# Binder design against a Nocardioides DUF5994 family protein

The target is a DUF5994 family protein from Nocardioides, or possibly one domain of it.

Target sequence: MVTRDPAARLALARTVGRADVHGAWWPRGRVLEREVVGLFLAWPPEEGLICRVDYWPPDWTDAPVAVAVPGRRGPLRLGHLSARHPHRVVLRLLDGQRRLLSLVPSTAPLAVGVRRLDAIRRPPPDPHAPRRMDR

Starting minibinder: DEEEEEKRKELRRLIRKFMKQMYRAYQRFNKNGSGGDNEEEFMDDIEEYIERFLRRIRARMRRQ

In silico complex, binder last:
Amino acid sequence: MVTRDPAARLALARTVGRADVHGAWWPRGRVLEREVVGLFLAWPPEEGLICRVDYWPPDWTDAPVAVAVPGRRGPLRLGHLSARHPHRVVLRLLDGQRRLLSLVPSTAPLAVGVRRLDAIRRPPPDPHAPRRMDR
Amino acid sequence: DEEEEEKRKELRRLIRKFMKQMYRAYQRFNKNGSGGDNEEEFMDDIEEYIERFLRRIRARMRRQ
Repeated sequence: MVTRDPAARLALARTVGRADVHGAWWPRGRVLEREVVGLFLAWPPEEGLICRVDYWPPDWTDAPVAVAVPGRRGPLRLGHLSARHPHRVVLRLLDGQRRLLSLVPSTAPLAVGVRRLDAIRRPPPDPHAPRRMDR
Repeated sequence: DEEEEEKRKELRRLIRKFMKQMYRAYQRFNKNGSGGDNEEEFMDDIEEYIERFLRRIRARMRRQ
């Protein structure tokens, strides 16, 4: 899809490092072949280039191994996570690093989804936590 | 002024992150990418990555 409407619902943790979860992704449906395109297109380029996506099959109605993405030369490759990683997506980046995303169920109520994404963006408790995320 | 300075800070932050990703990708390629056709595939990935970053920068400049 050339258009990315609507934009993927994605939040990345502001602190990298040893966080158990580097971000949260709230897809709009359970057809991974469609949803992963939005994830790829929404991924901030400064955070790396996604080269592979590993998923837990019971989270999804399909089982893609490769997905065509607009503007990408070759297909985006996908693989499976074991049952030890339910409700997770693991991204492998071009530099070999991996990023762990928690999966918000597509059917989550709006307030729950927003809260899950906001929780990832919130820095650790800090009395001086800034509210100027855009200025 | 303050708004312009904040825009420059954000742009420098984006560029620095991008450069770190590029540098690490290149280091990984140098360690593991000897032999075969890995260089062409790596260059294709790098070109795609650069194009995506340029689109992000162009979009940010247009919002000014």

All structures and outcomes here are computed predictions, and none has been checked by experiment.

## Contacts along both helices

The first mutant makes Lys17Asn and Gln21Asn in the binder's helix 1. Lys17 rests against target Glu46 and forms a salt bridge with target Glu47, while Gln21 lies against target Gly48. With these edits, the modelled complex seems just as tightly bound. Asn17 loses the salt bridge and Asn21 gains a hydrogen bond to the backbone of target Glu46, perhaps an even trade. The starting design remains the parent, the best design so far, on which each mutant is built.

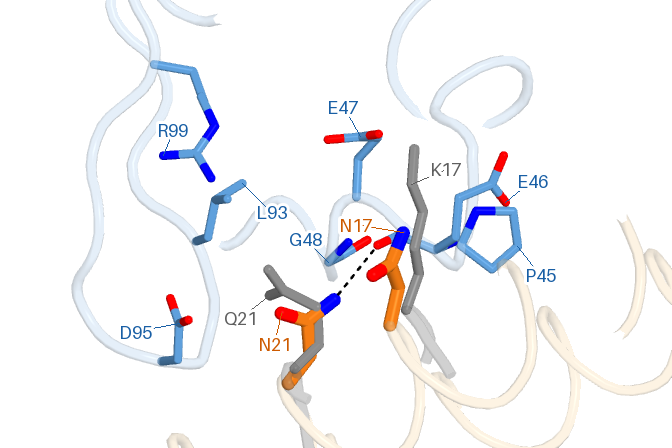
Gln21Asn and Lys17Asn near target Glu46, Glu47 and Gly48, with old side chains gray, new ones orange and target residues blue. The close-ups each come from a single predicted structure, whose polar contacts are dashed; the text counts only contacts that most of the models share.

The next mutant combines Leu14Ala, Arg28Ile and Asp44Phe. Leu14 touches target Glu46, Arg28 lies against target Asp95 and Gly96, and Asp44, in helix 2, pairs with target Arg73. Against the parent, this mutant likely loses on predicted binding and is dropped. It cannot be placed reliably on the target, so the cause is uncertain, though lost packing or the lost salt bridge could contribute.

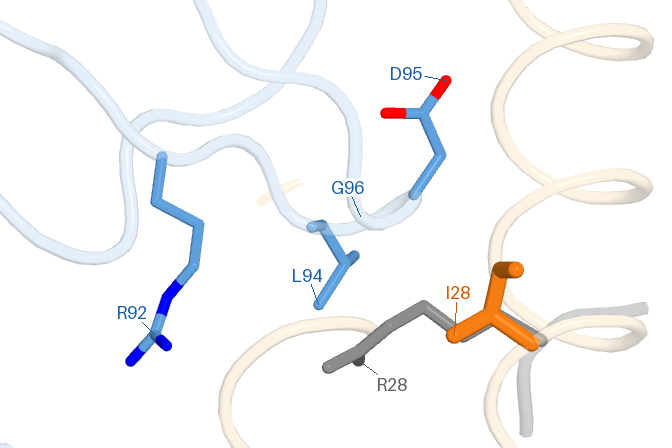
Arg28Ile beside target Arg92, Leu94, Asp95 and Gly96.

Ile46Val and Arg56Phe both alter helix 2. Ile46 grazes target Leu94, while Arg56 lies against target Pro45 and forms a salt bridge with target Glu46. Placed in the parent, the pair shifts predicted binding very favorably, and this mutant becomes the parent. Val46 still only brushes target Leu94, whereas Phe56 covers target Pro45 and Glu46. An aromatic face suits a proline ring, which may outweigh the lost salt bridge, although neither edit is tested alone. Elsewhere, binder Phe42 gains contact with target Leu94, and binder Gln21 hydrogen-bonds to the backbone of target Glu46.

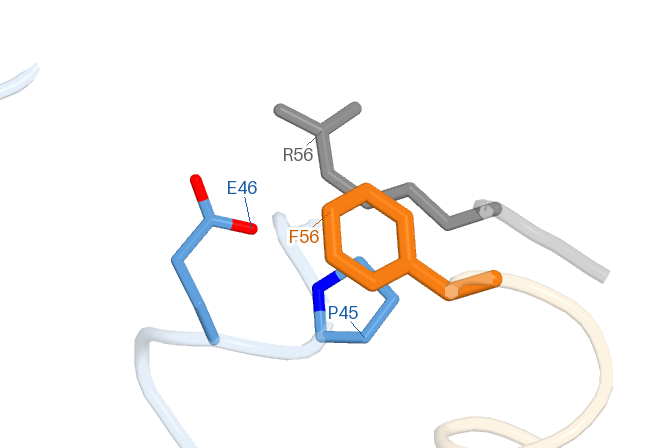
Arg56Phe beside target Pro45 and Glu46.

Asp37Met replaces a residue near the start of helix 2 that makes no lasting contact with the target. With this edit, the modelled complex seems more loosely bound, so Asp37 stays. Met37 has no regular partner either, and the contacts do not explain the loss. Aspartate often stabilizes the first turn of a helix, so the effect may lie within the binder.

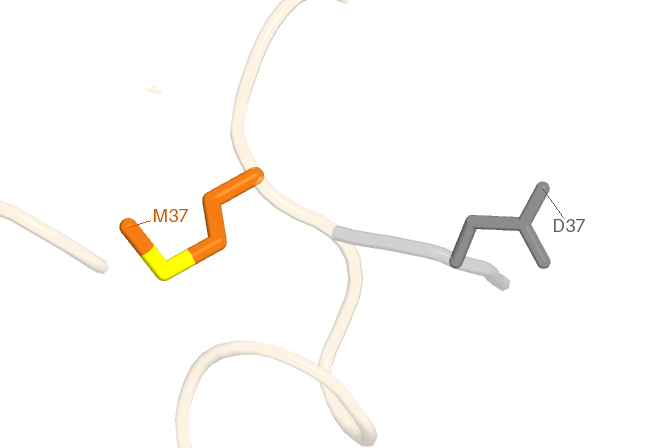
Asp37Met, with the old binder laid onto the new pose and no target residue near enough to draw.

## The middle of helix 2

Ala25Ser, Asp45Gln and Tyr49Phe come together. Ala25 sits against target Leu94 and Asp95. Asp45 touches target Cys51 and Leu94 and forms salt bridges with target Arg72 and Arg77. Tyr49 lies across target Pro45, Gly48, Leu49 and Leu94, hydrogen-bonding to the backbone at Pro45 and Gly48. This mutant likely loses to the parent on predicted binding and is set aside. Ser25 adds a hydrogen bond to the backbone of target Asp95, but Gln45 gives up the salt bridges and Phe49 the hydrogen bonds. Removing an acid from between target arginines is a plausible cost.

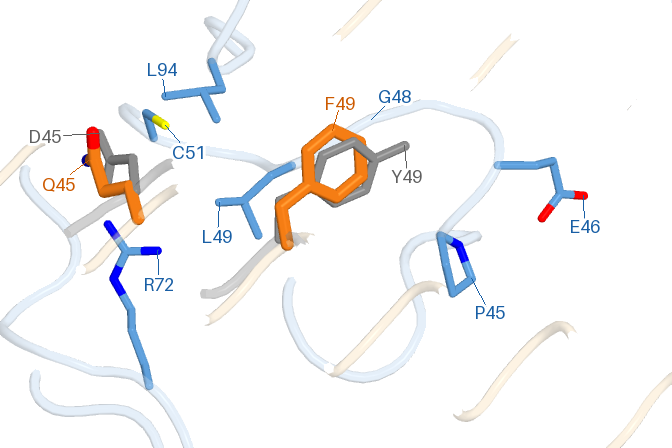
Tyr49Phe and Asp45Gln near target Pro45, Gly48, Leu49, Cys51, Arg72 and Leu94.

Arg28Tyr accompanies Tyr49Ser. Arg28 touches target Gly96 and sits near the like charge of target Arg92, and Tyr49 makes the broad contact just described. The pair leaves predicted binding about where it was, and the parent is unchanged. Tyr28 meets target Asp95 and Gly96, while Ser49 reaches only target Leu49, and binder Arg52 loses its backbone hydrogen bonds to the target. A gain at one site may hide a loss at the other.

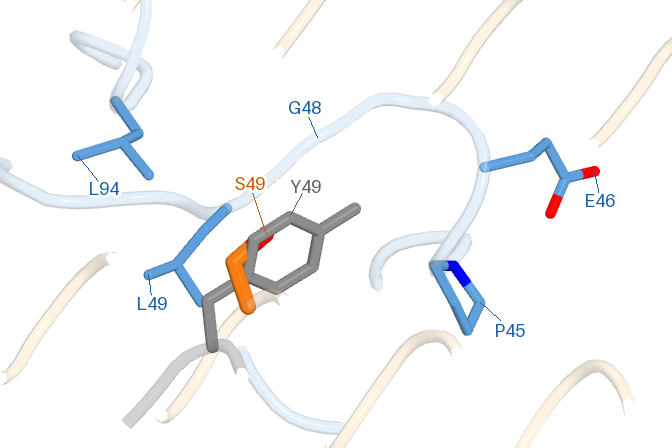
Tyr49Ser near target Pro45, Gly48, Leu49 and Leu94.

Another mutant joins Ala25Ser, Tyr49Gly and Phe53Leu. Ala25 and Tyr49 both touch target Leu94, and Phe53 just reaches target Pro45. With these edits, the complex is predicted to be far more loosely bound, and they are discarded. No dependable binding pose emerges. Glycine removes the side chain at position 49 and tends to destabilize helices, but the other edits may share responsibility.

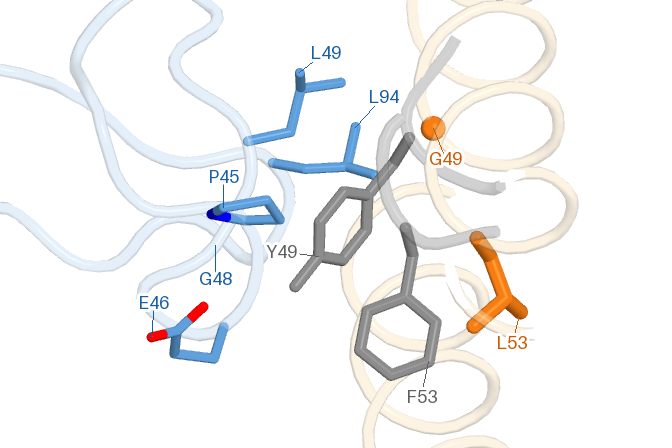
Tyr49Gly and Phe53Leu near target Pro45, Gly48, Leu49 and Leu94.

Arg52Glu and Phe53Glu change adjacent residues. Arg52 lies against target Phe40 and hydrogen-bonds to the backbone of target Phe40 and Trp43, while Phe53 skims target Pro45. Against the parent, the pair likely loses heavily on predicted binding and is dropped. Its placement is uncertain, leaving no new contacts to read. Glutamate cannot donate arginine's hydrogen bonds, and the added negative charge may be unwelcome near target Glu46.

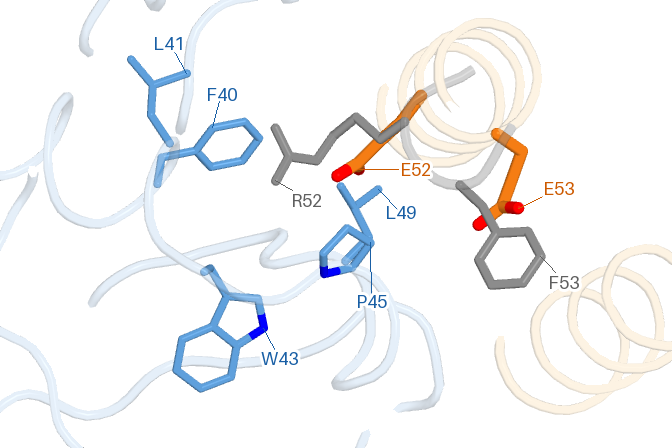
Arg52Glu and Phe53Glu near target Phe40, Trp43, Pro45 and Leu49.

Glu41Arg is paired with Arg52Ala. Glu41 makes glancing contact with target Arg77, and Arg52 holds the backbone of target Phe40 and Trp43. In the parent, these edits shift predicted binding very unfavorably, so neither is kept. Arg41 brings positive charge close to target Arg77, and Ala52 merely brushes target Pro45. Both mutants that replace Arg52 fare badly, suggesting that it is an anchor, although each carries a second edit.

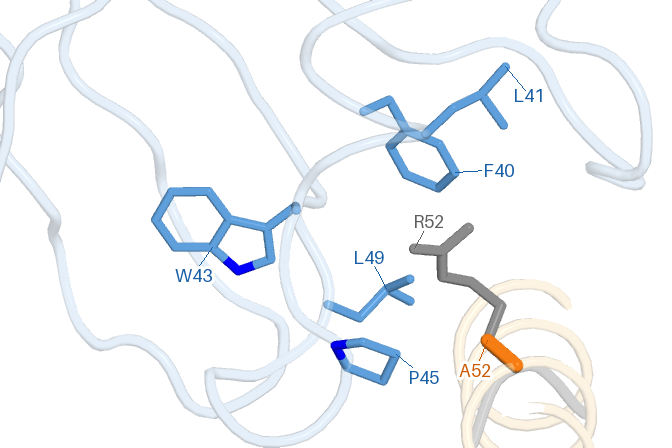
Arg52Ala near target Phe40, Trp43, Pro45 and Leu49.

## Around the target's charged side chains

Lys17Arg and Glu47Arg each replace a salt-bridge partner: binder Lys17 pairs with target Glu47, and binder Glu47 with target Arg73. With both edits, the modelled complex seems about as tightly bound, and the parent stands. Arg17 keeps its salt bridge and adds a hydrogen bond to the backbone of target Glu46, while Arg47 faces the like charge of target Arg73. The effects may cancel, or these charge pairs may matter little.

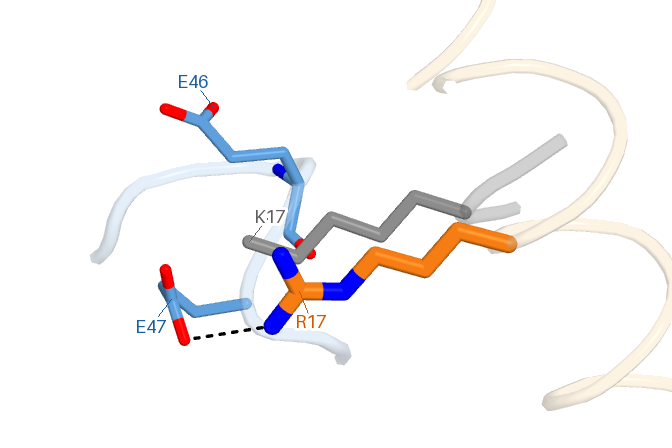
Lys17Arg beside target Glu46 and Glu47.

Arg28Tyr now appears alone, replacing the arginine that touches target Gly96 close to target Arg92. It likely wins on predicted binding and joins the parent. Tyr28 lies against target Arg92, Asp95 and Gly96, probably turning charge repulsion into useful contact with a flat ring. This also suggests that Tyr49Ser offset the benefit when the two came together.

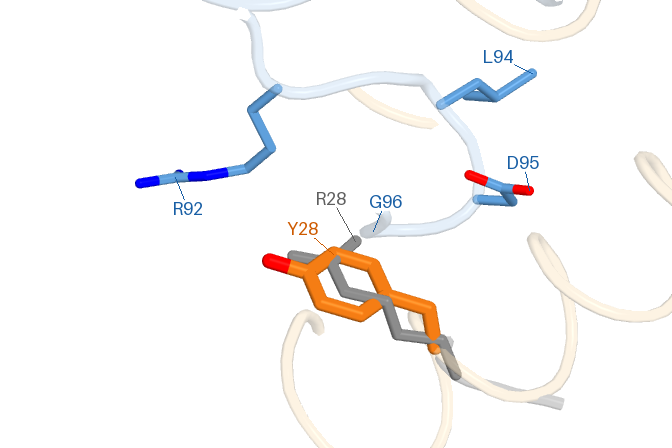
Arg28Tyr beside target Arg92, Leu94, Asp95 and Gly96.

Leu14Arg and Tyr28Asn follow. Leu14 now only grazes target Glu46, whereas Tyr28 spans target Arg92, Asp95 and Gly96. Together the edits shift predicted binding sharply for the worse and are dropped. Arg14 gains a salt bridge with target Glu46, but Asn28 retains only target Asp95. Since asparagine also avoids the repulsion, the ring's broad contact may be what counts, though Arg14 could contribute to the loss.

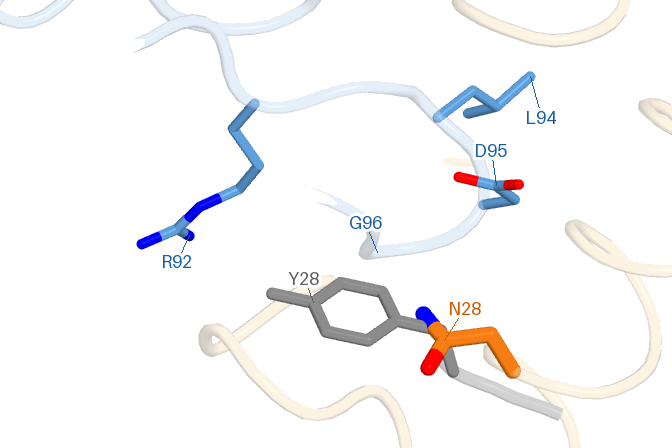
Tyr28Asn beside target Arg92, Leu94, Asp95 and Gly96.

## The connecting loop and its flanking helices

Gly35Arg alters the loop between the helices, where the glycine has no regular target partner. The modelled complex seems just as tightly bound, and the parent keeps Gly35. Arg35 finds no partner either, which probably explains the tolerance.

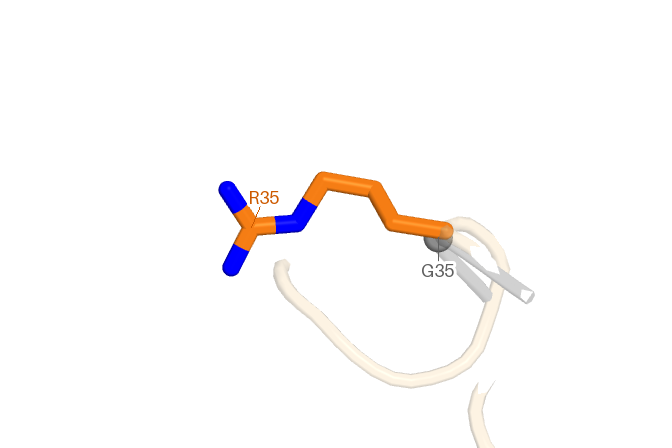
Gly35Arg, with no target residue near enough to draw.

Tyr23Gln, Glu48Leu and Tyr49Asp are made together. Tyr23 has no lasting target contact. Glu48 lies against target Leu49 and Arg72 and hydrogen-bonds to the backbone of target Arg73. Tyr49 touches target Gly48, Leu49 and Leu94 and bonds to the backbone of target Pro45. This mutant likely beats the parent on predicted binding, and all three edits carry forward. Gln23 remains unengaged, Leu48 contacts target Phe40, Leu49 and Arg72, and Asp49 still touches target Leu49 and Leu94. Binder Arg52 also settles against target Leu49, though it loses its hydrogen bond to target Phe40. Leucine suits this nonpolar patch and may compensate for the lost ring, but no edit is isolated.

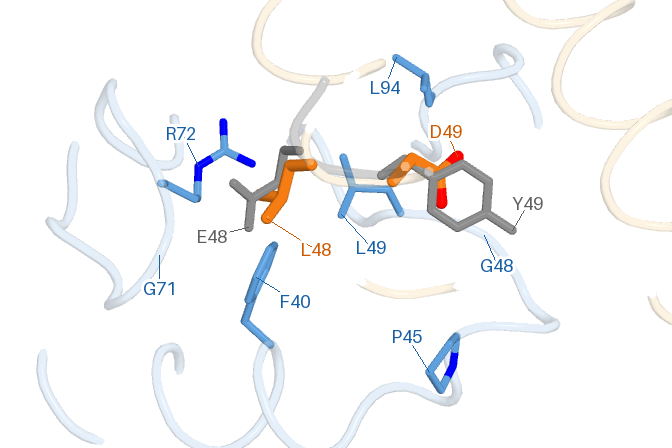
Tyr49Asp and Glu48Leu near target Phe40, Pro45, Leu49, Arg72 and Leu94.

Asp37Met returns with Arg60Ile, at opposite ends of helix 2. Neither original residue holds a contact with the target. The pair shifts predicted binding very unfavorably and is discarded. The mutant has no reliable pose, so contacts offer no explanation. The direction agrees with Asp37Met alone, but the share due to Arg60Ile is unknown.

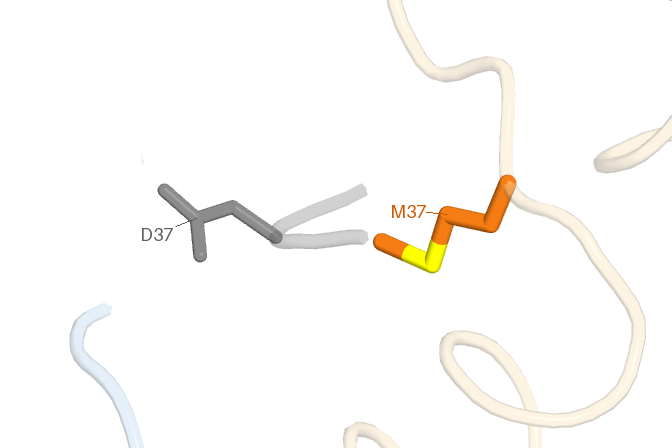
Asp37Met, with the mutant laid onto the parent's pose and no target residue near enough to draw.

Leu11Ile, Gly36Glu and Asn38Ser change a residue in helix 1 and two at the start of helix 2, none consistently touching the target. The modelled complex seems about as tightly bound, and the parent is retained. The replacements also stay clear, so the neighbors of binder Asp37 appear more tolerant than that position itself.

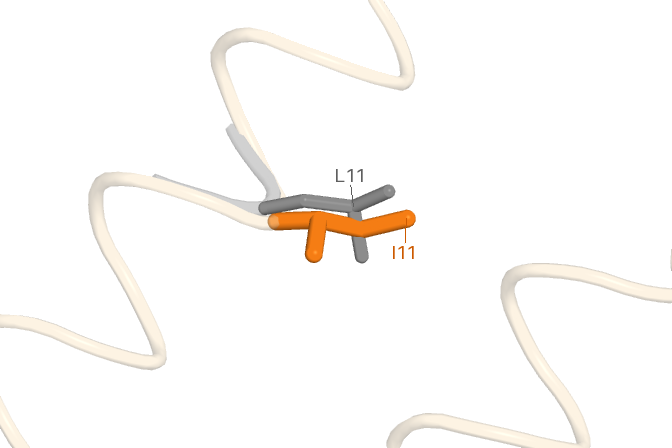
Leu11Ile, with no target residue near enough to draw.

## Peripheral positions on helix 1

Lys31Ala shortens a side chain that has no steady partner on the target. It likely ties with the parent on predicted binding and is not adopted. Ala31 makes no contact either, suggesting that the charge here contributes little.

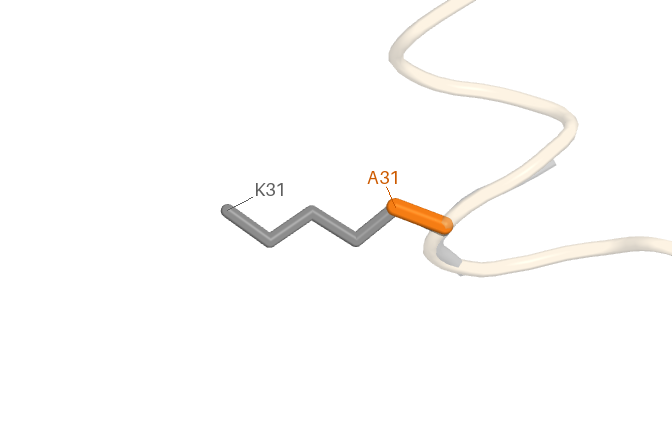
Lys31Ala, with no target residue near enough to draw.

Ile15Thr and Phe18Lys replace nonpolar residues that do not regularly touch the target. They leave predicted binding roughly where it was, so the parent stays. Thr15 remains unengaged, while Lys18 hydrogen-bonds to the backbone of target Pro45. Binder Lys17 loses its hydrogen bond to target Glu46, perhaps offsetting that gain.

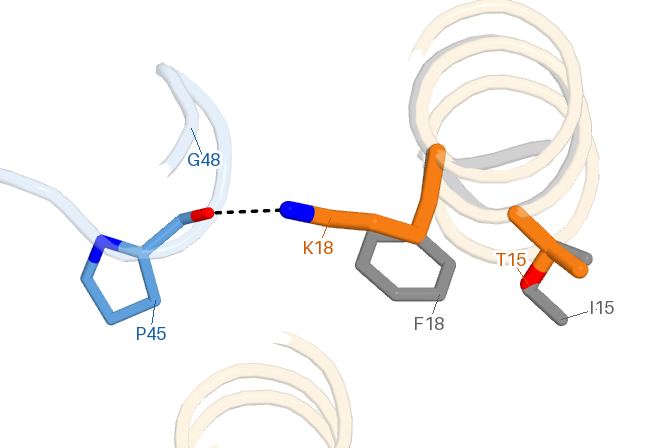
Phe18Lys and Ile15Thr with target Pro45 and Gly48.

Phe29His changes another residue without a lasting target contact. The modelled complex seems just as tightly bound, and Phe29 stays. His29 makes no new contact, and the salt bridge between binder Glu47 and target Arg73 disappears at no evident cost.

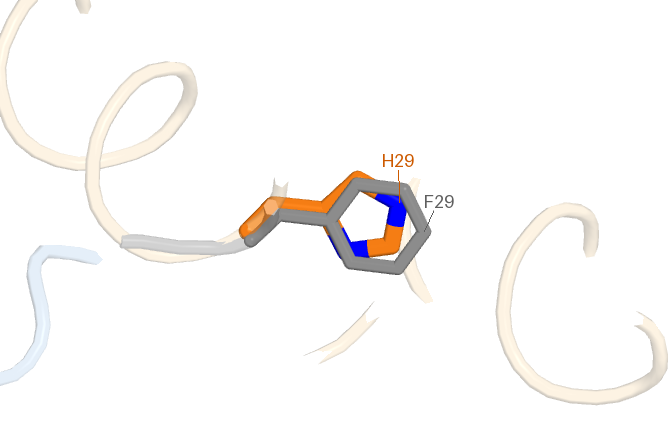
Phe29His, with no target residue near enough to draw.

## What the target wants from a binder

The best design carries Tyr23Gln, Arg28Tyr, Ile46Val, Glu48Leu, Tyr49Asp and Arg56Phe. It is predicted to bind far better than the starting design, with a confidently modelled interface.

Final sequence: DEEEEEKRKELRRLIRKFMKQMQRAYQYFNKNGSGGDNEEEFMDDVELDIERFLRFIRARMRRQ

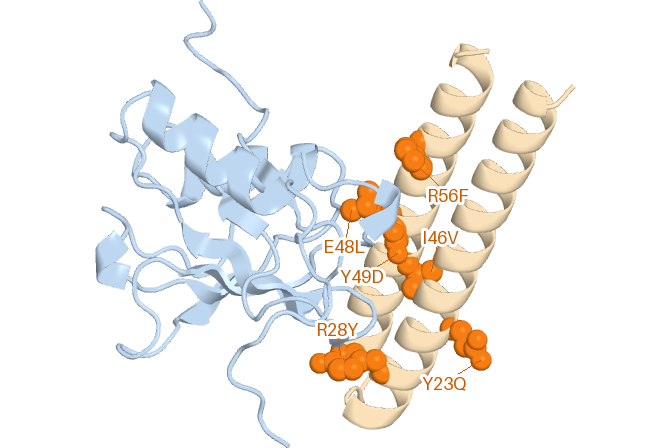
The whole final complex, with the target pale blue, the binder pale orange and side chains that differ from the start as orange spheres.

The predictions favor aromatic rings at both ends of the interface: binder Tyr28 against target Arg92, Asp95 and Gly96, and binder Phe56 against target Pro45 and Glu46. Between them, they favor nonpolar side chains, with binder Leu48 meeting target Phe40 and Leu49, and binder Ala25 and Phe42 meeting target Leu94. Of these choices, only Tyr28 is supported by a single edit.

They also favor keeping binder Arg52, which hydrogen-bonds to the backbone of target Trp43 and Gly48, and acids at binder positions 41, 44 and 45, facing target Arg77, Arg73 and Arg72, respectively. Binder Lys17 and Gln21 bond to the backbone of target Glu46 but tolerate some substitution, and binder Arg24 pairs with target Asp95. Binder position 49 need not be aromatic, at least with Leu48 beside it.

The predictions argue against methionine in place of binder Asp37, despite its distance from the target. On the weaker evidence of combined edits, they also discourage replacing binder Arg52, shrinking Tyr28, putting glycine at position 49, and removing the acids at positions 41, 44 and 45.